# Side-chain recognition of a gliding motility-associated domain by a nanobody

A protein surface that mixes hydrophobic and charged groups poses a double problem: a binder must cover the former without stranding the latter away from water. The site considered here, on a gliding motility-associated C-terminal domain-containing protein from Cytophagales, is of this kind, with aromatic and aliphatic side chains on its strands and charged groups close by. All structures and outcomes below are computed predictions, and none has been measured experimentally.

Target sequence: MTVNGDNINDTWYIKNIEYYPNCRIQVFTRWGNKVYESTGYNEPWNGTYNGKPLPMAAYYYIIDLGMNEKPVSGSITLIK

Starting nanobody: EVQLVESGGGLVQAGGSLRLSCVASGIGQLSPDLAWYRQPPGNERDWVATIIINYPSYADSVKGRFTVSRDNAKNTLYLQMNSLEPEDTATYYCWDDEYEIWGQGTLVTVSS

Computed backbone of the complex, before any changes:
Amino acid sequence: MTVNGDNINDTWYIKNIEYYPNCRIQVFTRWGNKVYESTGYNEPWNGTYNGKPLPMAAYYYIIDLGMNEKPVSGSITLIK
Amino acid sequence: EVQLVESGGGLVQAGGSLRLSCVASGIGQLSPDLAWYRQPPGNERDWVATIIINYPSYADSVKGRFTVSRDNAKNTLYLQMNSLEPEDTATYYCWDDEYEIWGQGTLVTVSS
Repeated sequence: MTVNGDNINDTWYIKNIEYYPNCRIQVFTRWGNKVYESTGYNEPWNGTYNGKPLPMAAYYYIIDLGMNEKPVSGSITLIK
Repeated sequence: EVQLVESGGGLVQAGGSLRLSCVASGIGQLSPDLAWYRQPPGNERDWVATIIINYPSYADSVKGRFTVSRDNAKNTLYLQMNSLEPEDTATYYCWDDEYEIWGQGTLVTVSS
């Protein structure tokens, strides 16, 4: 399965993530501050932290699918 | 040109420790997303650990024994290996996901 995130309008879409209800998703600033985390993707990330929009920047993610394999990782750019 | 050079491998007795280093050259700073892999003799290359910025992830077989870390000032990725077992014998490689490059590898041999 390929997981591919992009920033479409209001929420971050992650292809095929619905097949992994026990996945762990974390998103960080470039300085290492966690701005989102979830088990499963039931409340998709909309580029906010504590109810406030995050700055335009690159953010880094880790998606652990729970399969004892390298987590899916990469970056996502928020654009305003 | 970006290059990765591993060092710190060697022969160690079971229960022992080693710290591997991976030095990056040809870039101003380390990529955010770096990993360690290993290739046991006669086997495929297996994932060991990943660090993105300062958040590590580990394969189940090494959790609690290995620690990945980075020093951005030295352009160096580390792997601290404790409580080594003979099954940890392998050539260890660092991987830079941004540049899609491997280092040359450093051999770790764990004797019983």

Numbering runs sequentially along each chain and follows no antibody scheme. Initially, the nanobody's CDR2 lies across target F28, Y60, I62 and P71, its CDR1 reaches target Y60 and S73, and its framework meets the target loop spanning N68 to P71. Each mutant is made from, and compared with, the reference, meaning the best design up to that point. Replacements are always in the binder.

## 1. Y55R/S57G

With Y55R/S57G in CDR2, predicted binding is essentially unchanged. Arginine keeps the tyrosine's contact with target F28 and its hydrogen bond to the G32 backbone, and its long chain also reaches I62. Glycine gives up the serine's contact with target P71. Elsewhere, binder A35 gains target K70, while binder P32 leaves target Y60. Gains and losses may cancel, and the starting design remains the reference.

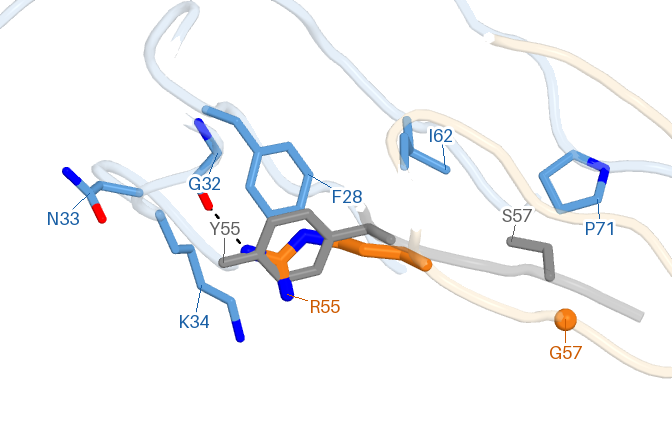
Y55R/S57G near target F28, G32, I62 and P71, with old side chains in gray, new ones in orange and target residues in blue. Throughout, dashed lines are the polar contacts of just the one model drawn; the text follows the consensus of the predictions, so the two can differ.

## 2. T50V/Y55L

The CDR2 mutant T50V/Y55L is expected to be a weaker binder. In the reference, T50 rests against target K70, while Y55 touches F28 and hydrogen-bonds to the G32 backbone. The mutant cannot be placed on the target with confidence, so its contacts are unknown. Both replacements remove a hydroxyl group, which may matter, but their effects cannot be separated. Neither is kept.

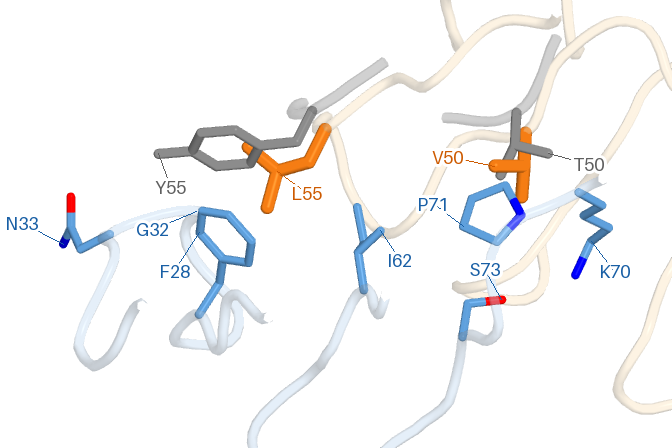
T50V/Y55L beside target F28, G32, K70 and P71.

## 3. P32L

P32L, in CDR1, is predicted to boost binding. Like proline, leucine lies against target Y60, but its larger, more flexible side chain may fit the ring better. A salt bridge also appears between binder D97, in CDR3, and target K70, so the benefit could be partly indirect. This mutant becomes the reference.

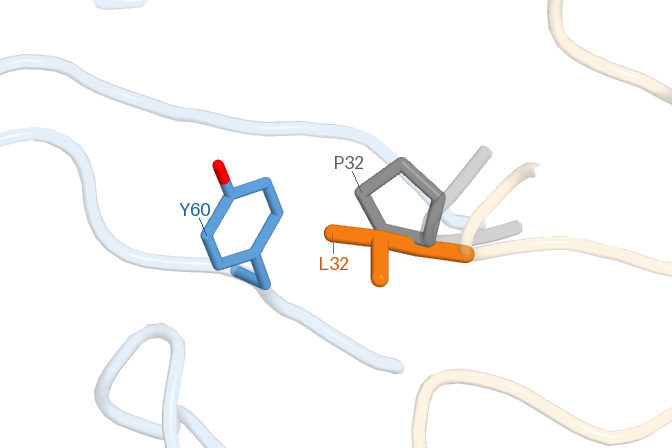
P32L next to target Y60.

## 4. I53P

The modelled interface deteriorates with I53P in CDR2. Isoleucine touches target R30, G32 and Y60, whereas proline makes no lasting contact. Binder Y55 also loses target G32, including the backbone hydrogen bond, and moves toward Q26 and I62. Proline probably both shortens the loop's reach and distorts its backbone, and it is discarded.

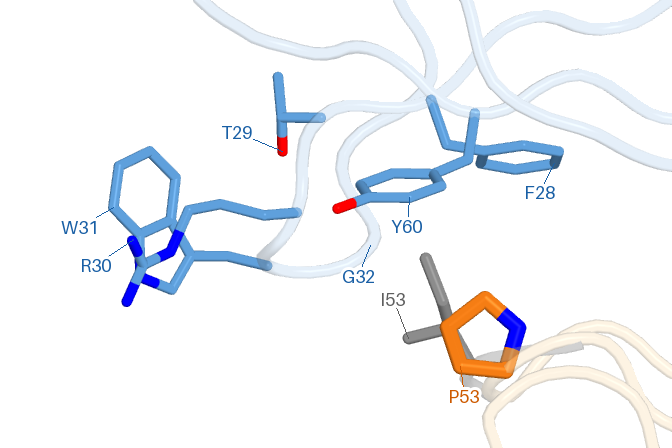
I53P with target F28, R30, G32 and Y60.

## 5. S57D

Predicted binding is reduced by S57D in CDR2. Serine sits against target P71, but no reliable binding mode emerges for the aspartate mutant. Target D64 is nearby, making repulsion between carboxylates a plausible, though unconfirmed, explanation. The reference retains serine.

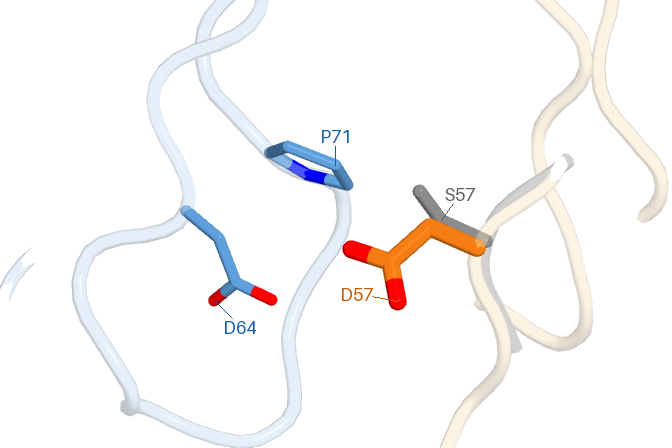
S57D near target D64 and P71.

## 6. I53F

I53F is expected to give a stronger binder. Of the isoleucine's target partners, R30, G32 and Y60, phenylalanine keeps only Y60, and binder Y55 no longer leans on target G32. These losses do not explain the improvement, although an aromatic ring may meet the tyrosine more favorably than a branched chain does. F53 joins L32 in the reference.

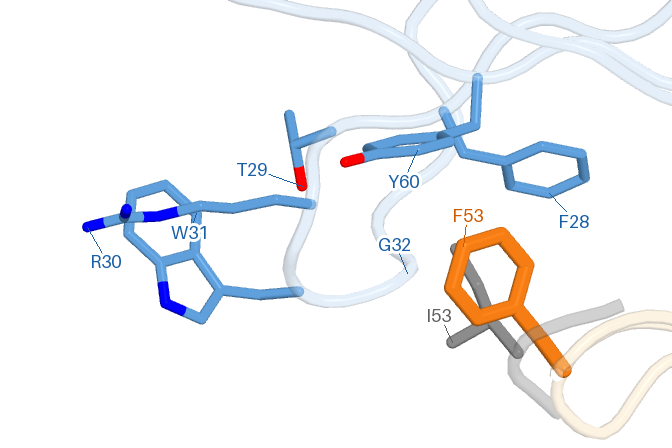
I53F amid target F28, R30, G32 and Y60.

## 7. D33E

D33E, in CDR1, is predicted to diminish binding sharply. Glutamate preserves both the salt bridge to target K70 and the hydrogen bond to S73 that aspartate makes in the reference. Around it, however, binder A35, W47 and I52 lose touch with target K70, N68 and S73, respectively. The extra methylene seems to hold the surfaces apart, suggesting that length matters here as well as charge. Aspartate stays.

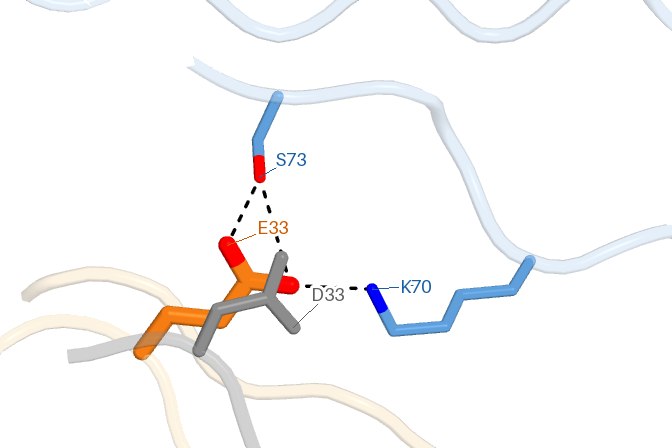
D33E with target K70 and S73.

## 8. I52L/D97G

The I52L/D97G mutant is expected to be a much weaker binder. In CDR2, leucine keeps the isoleucine's contact with target I62 but exchanges S73 for F28. In CDR3, glycine abolishes the aspartate's packing and salt bridge with target K70. Losing the charge pair is the likelier cause, though this mutant alone cannot establish that. Neither replacement is carried forward.

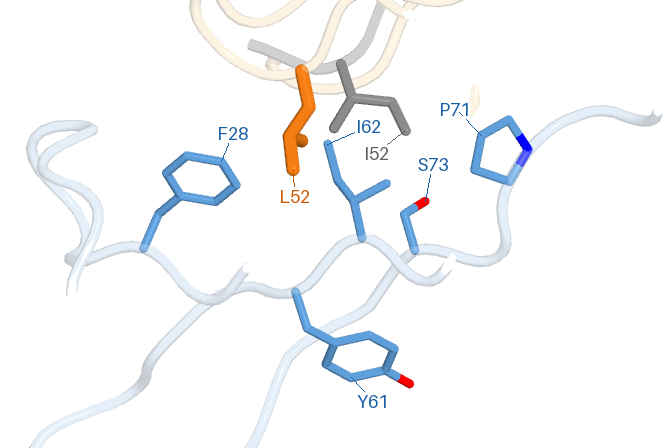
I52L among target F28, I62 and S73.

## 9. Q29E/D97H

With Q29E/D97H, the modelled interface deteriorates. Position 29, in CDR1, has no persistent target contact as either glutamine or glutamate. Histidine at 97 gives up the salt bridge to target K70 and only grazes S73, with which binder I52 loses contact. A largely neutral imidazole is probably a poor substitute for a carboxylate beside lysine. The reference stands.

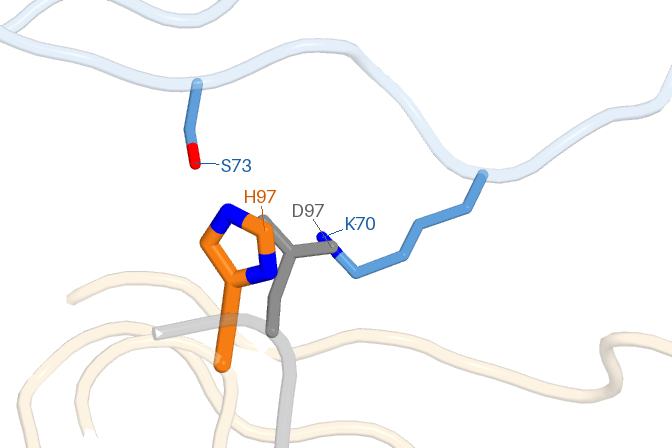
D97H near target K70 and S73.

## 10. T50P

Predicted binding is greatly reduced by T50P. Threonine lies against target K70, whereas the proline mutant yields no trustworthy arrangement of the complex. Proline lacks a backbone amide hydrogen and may disrupt the strand at the base of CDR2, although no contacts are available to support this. T50 is retained.

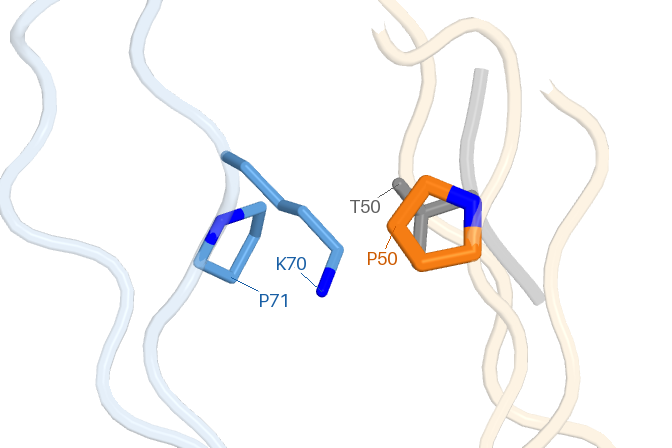
T50P beside target K70 and P71.

## 11. L32I/P56K

Predicted binding is improved by L32I/P56K. In the current reference, L32 no longer holds steadily to target Y60, and isoleucine restores that contact. Position 56, in CDR2, has no stable partner as proline or lysine, yet its neighbors shift. Binder Y55 leaves target F28 and the G32 backbone, touching Q26 and hydrogen-bonding to D64 instead, while binder T50 gains target P71. Better hydrophobic fit, a freer CDR2 backbone or both could be responsible. Both replacements enter the reference.

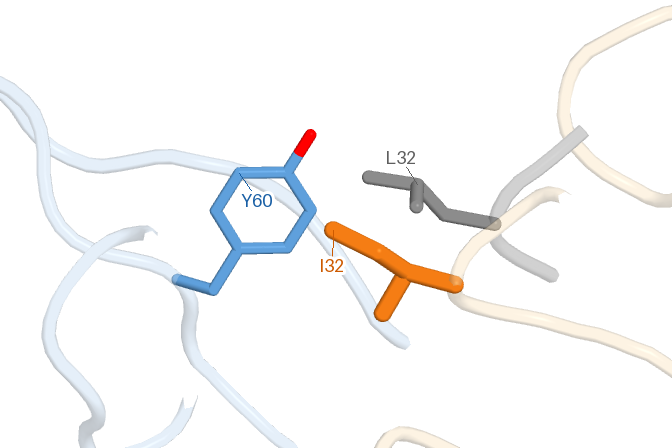
L32I next to target Y60.

## 12. W95Q

W95Q, in CDR3, leaves predicted binding about the same. Tryptophan and glutamine each make only marginal contact with target K70, although binder D97 now nestles against that lysine. The large indole therefore seems to contribute little to the interface. With no clear gain, the reference keeps W95.

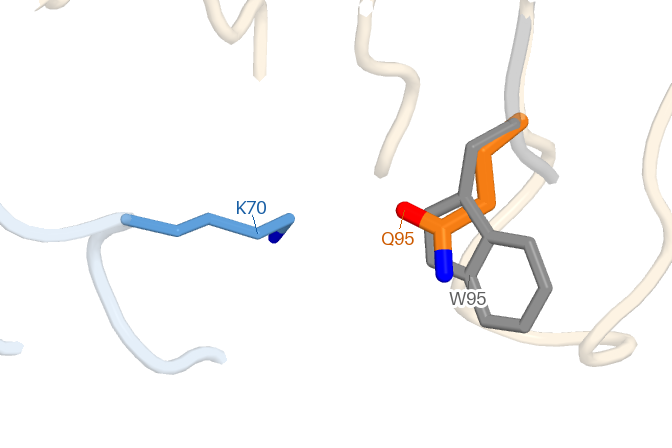
W95Q near target K70.

## 13. I52L

On its own, I52L has no appreciable effect on predicted binding. Leucine again keeps target I62 and trades S73 for F28. Binder F53 gains target W31, and binder D97 hydrogen-bonds to target S73. Against this, binder D33 loses its salt bridge to target K70, and binder A35 and W47 part from target K70 and N68, respectively. The neutral result points to D97G as the main liability in mutant 8, although the reference has since changed. Isoleucine is kept.

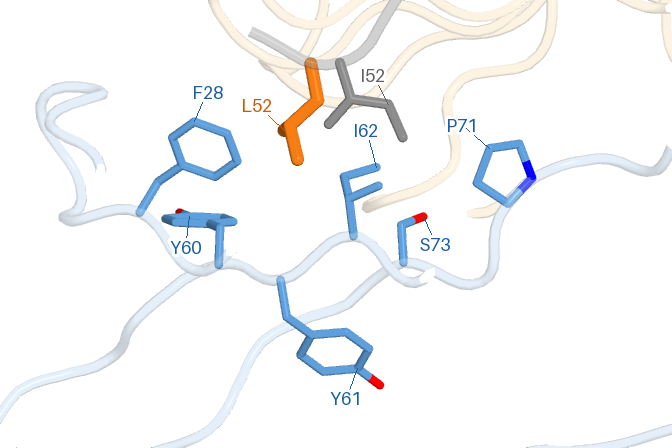
I52L with target F28, Y60, I62 and S73.

## 14. F53I

The reversion F53I is predicted to diminish binding. In this reference, phenylalanine spans target F28, G32 and Y60, whereas isoleucine reaches only F28. Binder Y55 also loses its packing against target D64. Phenylalanine thus outperforms isoleucine in two backgrounds, consistent with a preference for a broad ring in this aromatic patch, and it remains in place.

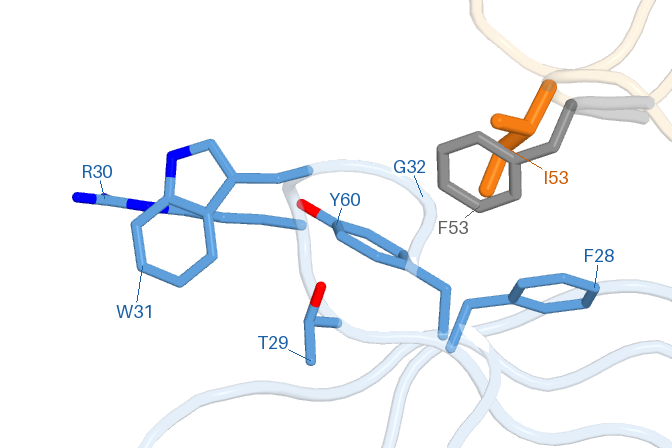
F53I amid target F28, G32 and Y60.

## 15. S57K

The modelled interface improves with S57K. Serine now hydrogen-bonds to target D64 and touches P71. Lysine lies along both residues, forms a salt bridge with D64 and donates hydrogen bonds to the backbone of target M67 and E69, while binder W47 loses target P71. An acid flanked by backbone carbonyls should suit an ammonium group, which would also account for the unfavorable prediction for aspartate in mutant 5. K57 is adopted into the reference.

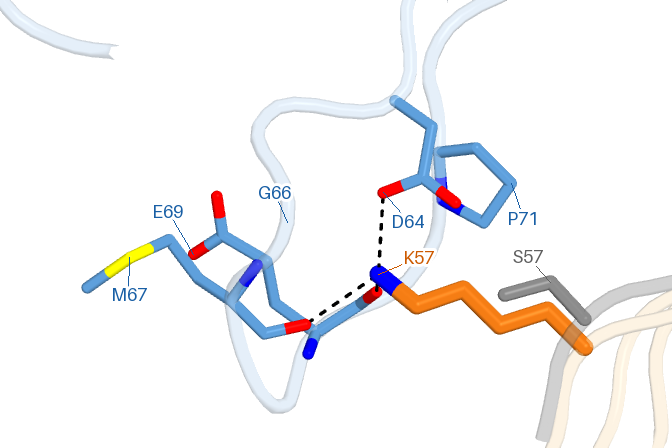
S57K with target D64, M67, E69 and P71.

## 16. Q29E

Predicted binding is effectively unchanged by Q29E alone. Neither side chain engages the target consistently, so the added charge presumably faces solvent. This implicates D97H in the decline of mutant 9, again allowing for the different background. Q29 is retained.

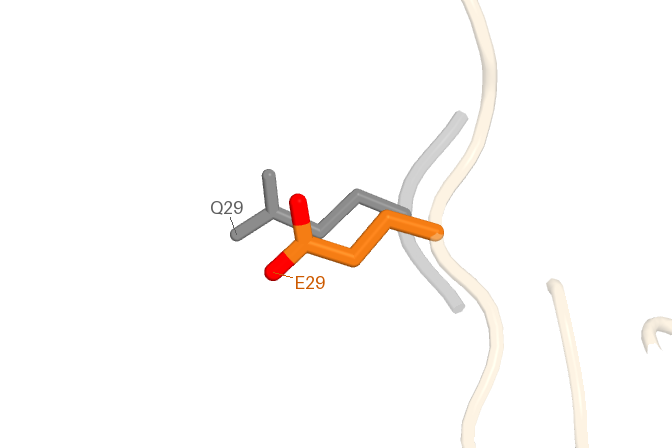
Q29E, with no target residue close enough to be drawn.

## 17. S31L

The CDR1 mutant S31L is expected to bind about as well as the reference. Neither serine nor leucine finds a steady partner on the target, so the added hydrophobic surface apparently has nothing to cover. The replacement is not kept.

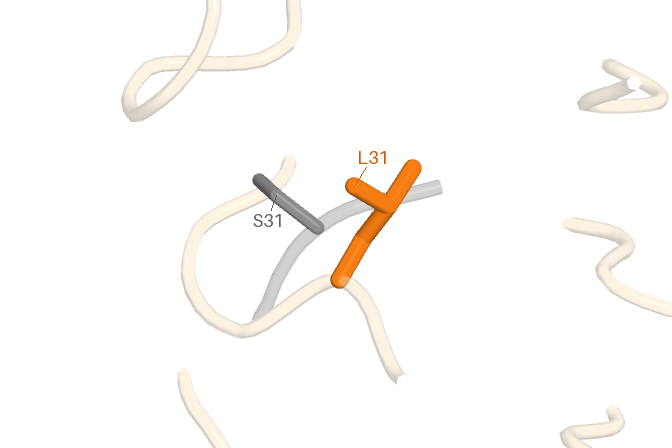
S31L, with no target residue near enough to be shown.

## What the target asks of a binder

The best design overall is mutant 15, which differs from the start by P32I/I53F/P56K/S57K. It is expected to be a much stronger binder than the starting nanobody, and its interface is modelled with confidence.

Final nanobody: EVQLVESGGGLVQAGGSLRLSCVASGIGQLSIDLAWYRQPPGNERDWVATIIFNYKKYADSVKGRFTVSRDNAKNTLYLQMNSLEPEDTATYYCWDDEYEIWGQGTLVTVSS

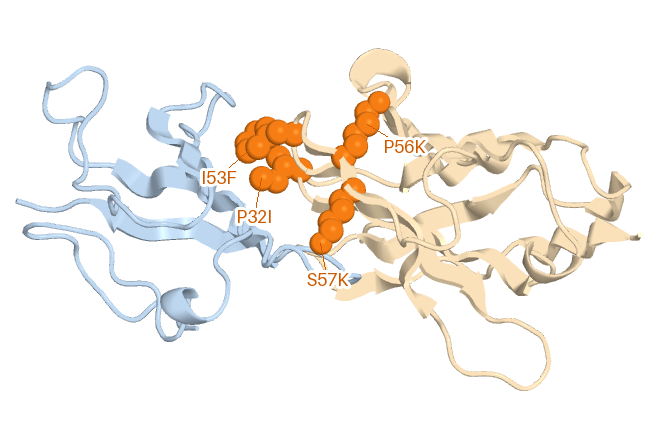
The final complex, with the target in pale blue, the binder in pale orange and side chains that differ from the start as orange spheres.

The predictions favor hydrophobic cover for the target's strands. Binder position 53 does best with phenylalanine across target F28, G32 and Y60, supported by an aliphatic residue at 32, while position 52 accepts isoleucine or leucine against target I62.

Around this patch, they favor complementary charges of suitable length. Target K70 is paired with aspartates at binder positions 33 and 97 and flanked by binder A35, W47 and T50. Target D64 is served by lysine at 57, which also bonds to the adjoining loop backbone, and by binder Y55, which additionally touches target R24 and I62. Framework residue D60, never varied, holds target N68.

The changes to avoid, by the same predictions, are proline at binder position 50 or 53, glutamate at 33, aspartate at 57, the T50V/Y55L combination and, most likely, loss of the carboxylate at 97. The replacements tried at 29, 31 and 95, where the binder has little or no contact with the target, offer no expected advantage.